# Minibinder design against Loigolactobacillus cell division protein ZapA

Target sequence: MAEQKRRFKVVIDGKSYIIIGDATDAHIQAVTQLVNEQLKQIKSLVPNLDDEQAAILLAINTVSDQLKQQATIEQLEKENKQLKQQSSASDDSDEKQRGN

Starting binder: SNEMRMLLELILLQVYQATKDEKRKKELKELGKNVDKYMDGTDEELEEYMIELFKHAKAAGPKMLEEVKSMIEMMPPEDKKKLQKALKKAMS

Folding the sequences together gives this model.
């Protein structure tokens, strides 16, 4: 596949930006919508923040959520592997009992 | 201090996001409108603000409360002492 570097014009907090990358339109739209929704929430909750402070608070909160989500993913992957191993161990145990 | 202000703003945001009750969300917005006022006020006024915020953290659930406790532990000793005092009062 040819490398697809495209230009995306997005509006974040009322300002235009150019994003260059190989992401899909749907991905860029979703990212832009979530960033705008979270900035709106932050500014509504703490209206005295300037733009820089709001962006920093967003970044800290987003990275914090990302780390918590990654830890949860790792725990779920560990549990899933353990459940698959327990199922395999149980099948082996049943086979031993039936075998002579 | 700037460290205390940023901590309270982060806690407020996370508690708001974890809060489902619309009445409590409105109360949290009032706390957010007033953060500068209470940071510039007396120690007693700031303590009252922190107690109210931590009551919301408690209402949001035990997971949020544990996260708040963890954030408080990272603060400089003098700020940590004030935060822990307010947290104990919010829990009583």

All structures and outcomes here were computed from predicted models, not measured.

## 1. L10→I, K29→L, K33→F

This variant was predicted to bind far more weakly than the starting design. Binder L10 had packed against target L57, I60 and N61, K33 against P47, and K29 had grazed S44 and L45. The variant could not be placed reliably, leaving the cause open.

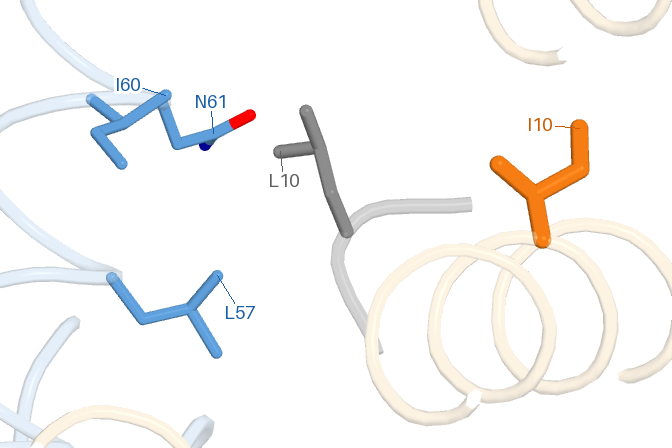
L10→I near target L57, I60 and N61, overlaid on the earlier pose, with the old side chain gray, the new orange and target residues blue. These views use one predicted model apiece and draw its polar contacts as dashes; the text counts only contacts that most of the models share.

## 2. K29→H, K33→A, E67→D

With these substitutions, the complex was predicted to form more readily. In binder helix 2, H29 packed against target S44 and L45 and hydrogen-bonded to the S44 backbone, where lysine had only brushed past. A33 still touched target P47, and D67 kept the salt bridge to target K68. The compact histidine ring may have anchored helix 2, though its effect was not isolated. All three were carried forward in the current lead.

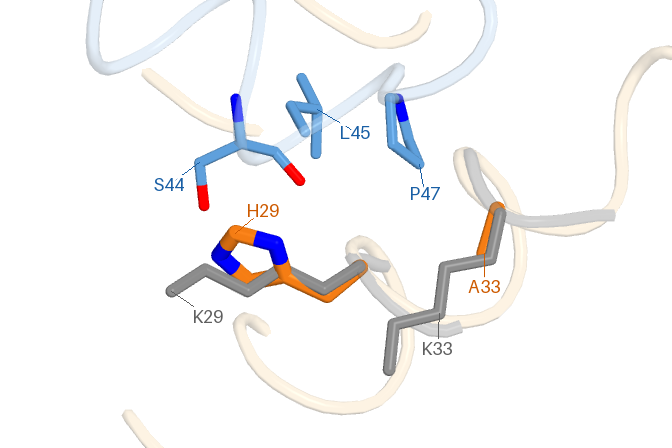
K33→A and K29→H with target S44, L45 and P47.

## 3. M6→I, Q14→S

Predicted recognition of the target deteriorated relative to the current lead. In binder helix 1, I6 lost methionine's faint contact with target I56 and I60, and serine seemed too short to keep Q14's hydrogen bond to target N61. Binder L10 also lost contact with N61, and L13 with target L57.

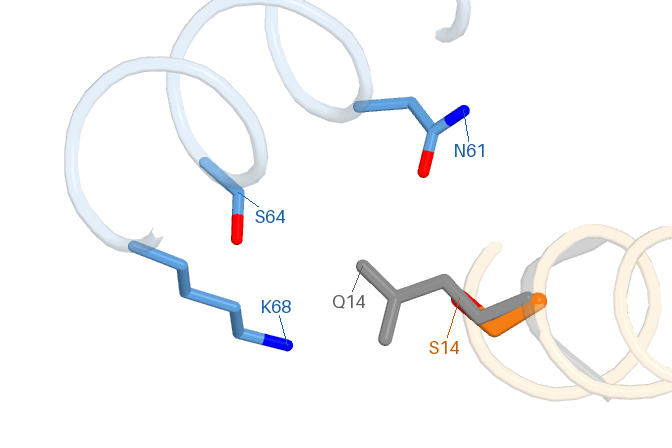
Q14→S with target N61, S64 and K68.

## 4. E9→M, L10→F, D36→A

Modelled binding was much weaker than the current lead's. Binder position 9 switched from target L57 to L49, while F10 kept leucine's partners. A36, lacking a carboxylate, lost the hydrogen bond and packing with target N48, which may have released helix 2 from that loop.

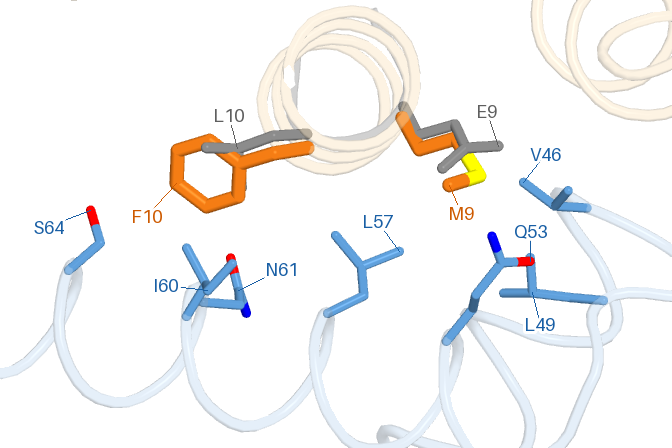
L10→F and E9→M with target residues including L49, L57, I60 and N61.

## 5. L13→V, Q14→T

Upon these substitutions, the complex was expected to form far less readily, and no dependable arrangement emerged. Binder L13 had sat among target I42, L45, L57 and N61, beside Q14's hydrogen bond to N61. Both replacements were shorter and β-branched, probably reducing reach and helix stability.

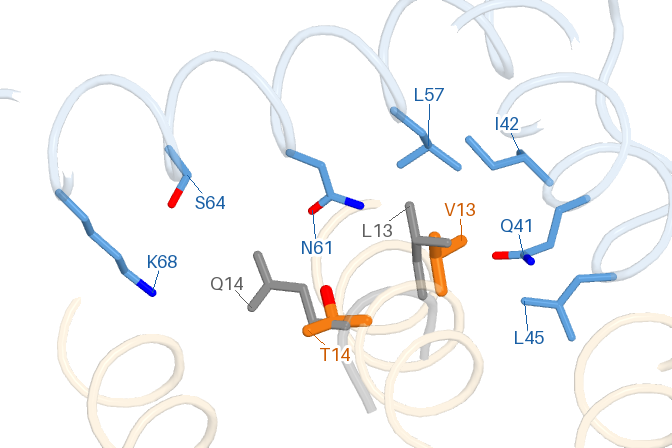
L13→V and Q14→T with target residues including I42, L45, L57 and N61.

## 6. M6→E, Q17→A, L28→V

Computed recognition fell sharply, and the binder's position became uncertain. Binder M6 and L28 had touched the target only lightly, whereas Q17 had hydrogen-bonded to target Q41 and N61. Alanine's inability to make those bonds was a plausible contributor.

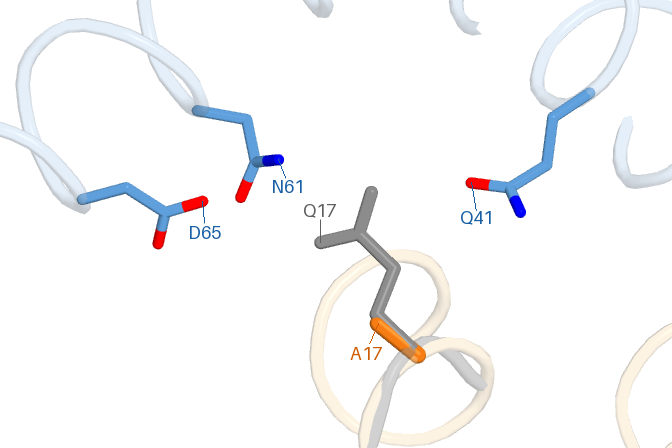
Q17→A overlaid on the earlier pose, with target Q41, N61 and D65.

## 7. L10→F, L28→E, A33→V

This variant's predicted binding was far below the current lead's, with no trustworthy docking. It enlarged binder side chains facing target L57, I60 and P47 and put a charge near L45. Phenylalanine at 10 had docked in variant 4, so it was unlikely to explain the lost placement alone.

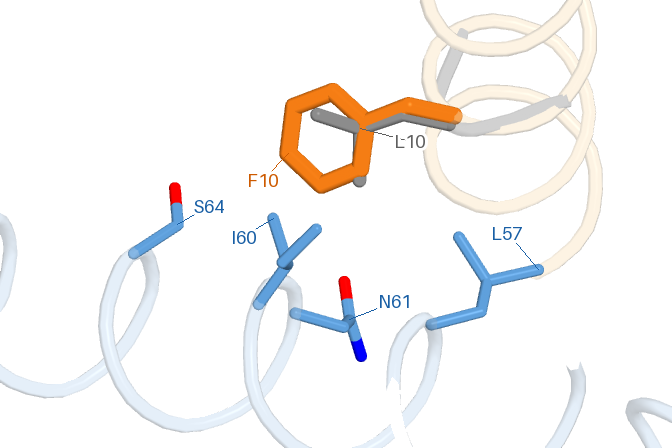
L10→F with target L57, I60, N61 and S64.

## 8. Q14→Y, V35→M

The modelled complex formed much less readily and had no well-defined geometry. Binder V35 had merely skimmed target V46, while Q14 had hydrogen-bonded to N61. A rigid aromatic ring may have been a poor stand-in for that flexible amide.

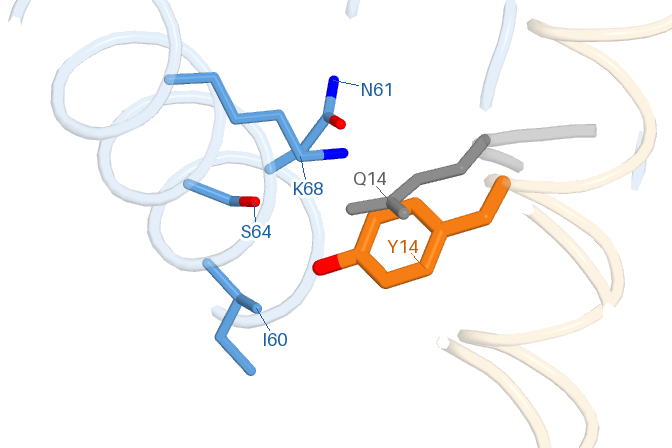
Q14→Y with target I60, N61, S64 and K68.

## 9. L13→H, L28→N, G32→Y

Recognition was predicted to deteriorate greatly, and the binder could not be positioned with confidence. Polar groups replaced binder leucines near target L45, including L13 in its largely hydrophobic site. Tyrosine may also have crowded target L45, V46 and P47, which G32 had just touched.

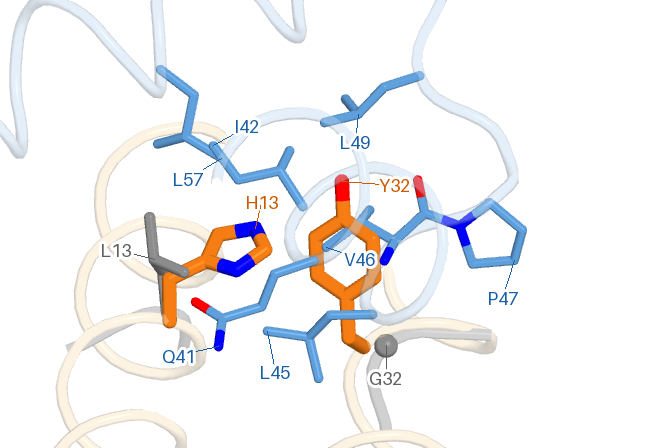
L13→H and G32→Y overlaid on the earlier pose, with target residues including I42, L45, P47 and L57.

## 10. L10→I, A33→K

Binding was computed to be far weaker than the current lead's. Binder I10 kept target I60 but lost L57 and N61, and L13 also lost L57. K33 packed against target P47, as in the starting design. This suggested that β-branching at 10 disturbed helix 1's fit, though the substitutions were not separated.

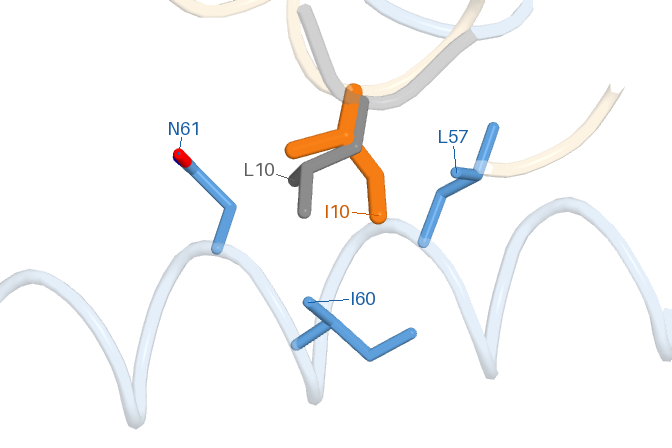
L10→I with target L57, I60 and N61.

## 11. Q17→M, H29→V

With this pair, the complex was predicted to form far less readily, and its arrangement was unresolved. Binder Q17 had hydrogen-bonded to target Q41 and N61, and H29 to the S44 backbone. The nonpolar replacements could reproduce none of this, probably weakening both helices' hold.

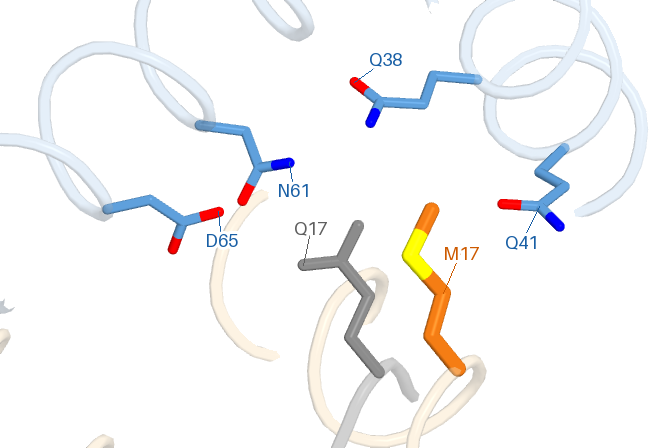
Q17→M with target Q38, Q41, N61 and D65.

## 12. M6→F, Y16→A

Expected recognition declined steeply. Binder F6 packed against target I56, L57 and I60, more extensively than methionine had. A16 kept target L45 but lost tyrosine's contact with Q41, so the missing ring may have outweighed any gain at position 6.

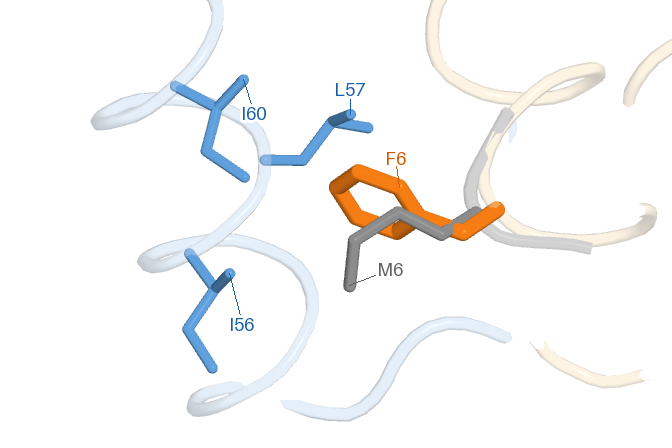
M6→F with target I56, L57 and I60.

## 13. M6→Y, Y16→M

This variant was modelled as binding much more weakly than the current lead. Binder Y6 left target I56 and I60 and only grazed Q53. M16 retained target L45 but not Q41, suggesting that a flexible chain could not cover the same surface as tyrosine.

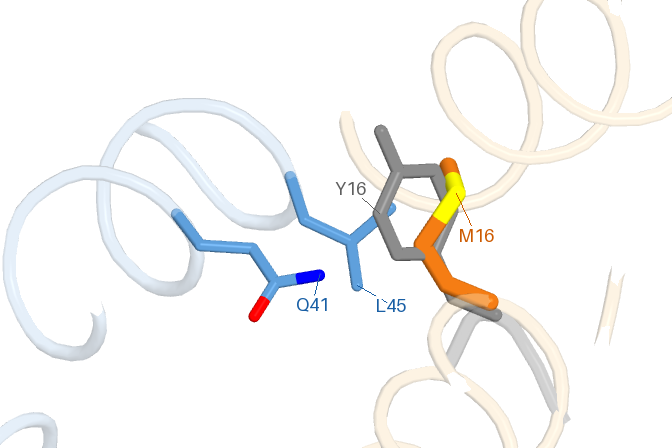
Y16→M with target Q41 and L45.

## 14. L13→G, Y16→W

The predicted complex formed far less readily, with no credible binding mode. Glycine removed the binder side chain that had packed among target I42, L45, L57 and N61, and may have loosened helix 1. Any effect of the larger ring at 16, beside target Q41 and L45, could not be distinguished.

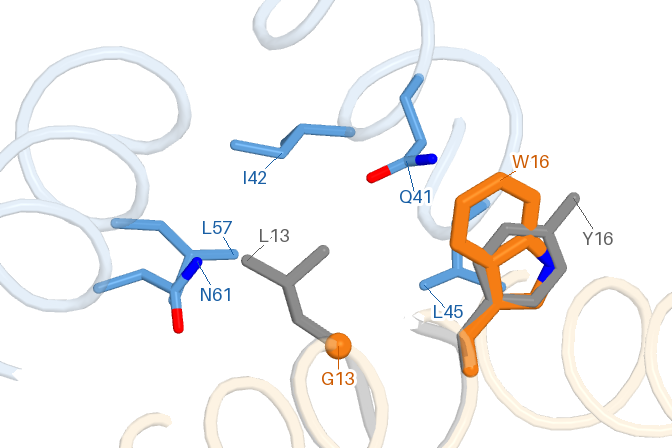
L13→G and Y16→W overlaid on the earlier pose, with target Q41, I42, L45, L57 and N61.

## 15. Q14→P, Y16→F, G32→R

Modelled recognition worsened drastically, and the docking was unreliable. Proline removed the binder amide that had bonded to target N61 and probably distorted helix 1. Arginine added bulk beside target L45, V46 and P47. Either could have masked the milder removal of Y16's hydroxyl.

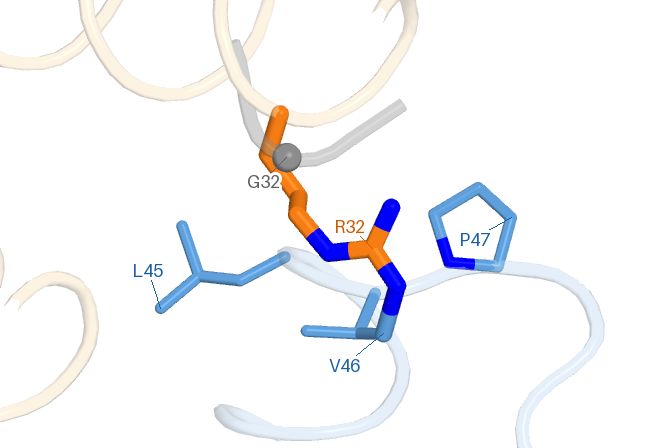
G32→R with target L45, V46 and P47.

## 16. L10→Y, Q14→K, L28→F

Predicted binding was far weaker than the current lead's. Binder Y10 kept leucine's partners and added a hydrogen bond to target S64. K14 still bonded to target N61 and gained a salt bridge to D65, while F28, like leucine, hardly reached L45. These contacts did not explain the decline.

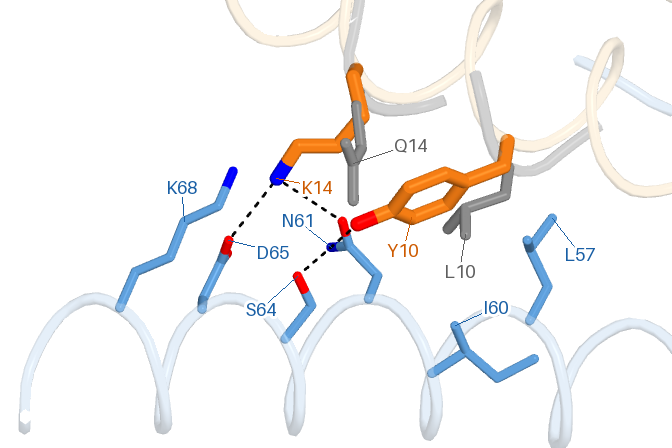
L10→Y and Q14→K with target residues including N61, S64 and D65.

## 17. L13→E, Y16→E

Upon these substitutions, the complex was computed to form much less readily, without a settled orientation. Binder L13 and Y16 had both covered target L45, with L13 also reaching I42 and L57. Burying carboxylates against these hydrophobic residues would probably have been costly.

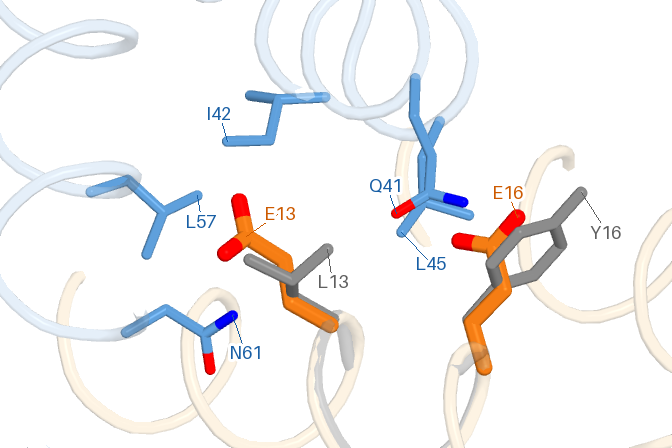
L13→E and Y16→E overlaid on the earlier pose, with target Q41, I42, L45, L57 and N61.

## 18. E3→P, Y38→A

Recognition was predicted to improve over the current lead, and both substitutions were kept. Neither binder position, in helices 1 and 2 respectively, made steady target contact before or after. Any benefit was presumably indirect, perhaps through the binder's own fold, since proline is often tolerated in a helix's first turn.

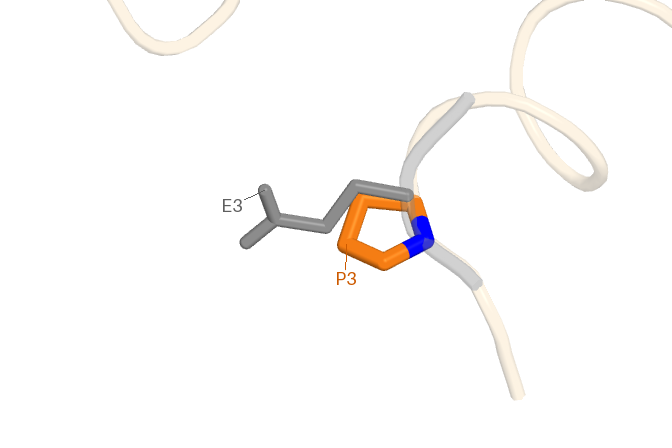
E3→P, with no target residue close enough to be drawn.

## Final design and what the predictions favored

Variant 18 was the best overall, carrying E3→P, K29→H, K33→A, Y38→A and E67→D. Its interface was modelled confidently, and its predicted binding far exceeded the starting design's.

Final binder: SNPMRMLLELILLQVYQATKDEKRKKELHELGANVDKAMDGTDEELEEYMIELFKHAKAAGPKMLEDVKSMIEMMPPEDKKKLQKALKKAMS

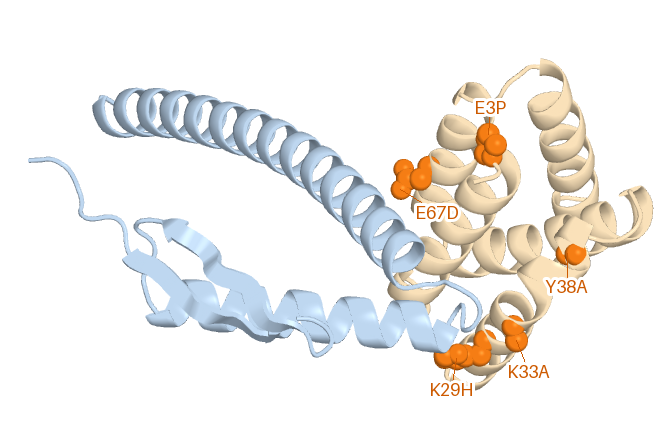
The final complex, with the target pale blue, the binder pale orange and side chains differing from the start as orange spheres.

The predictions favored a first helix covering target I42, L45, L57 and I60 with leucines at binder positions 10, 12 and 13, supported by M6, E9 and the Y16 ring against target Q41 and L45. Alongside, they favored long amides: in the final model, binder Q14 hydrogen-bonded to target N61, S64 and K68, and Q17 to Q41 and N61. At the edges, they favored binder H29 against the target S44 backbone, D36 bonded to N48, and an acid at 67 opposite K68.

They disfavored variants with β-branched or aromatic residues at binder position 10, small or polar residues at 13, replacements for Q14, Y16 or Q17, or bulk at 32. Since substitutions always came in groups, these preferences were inferences, and extra contacts alone did not ensure better predicted binding.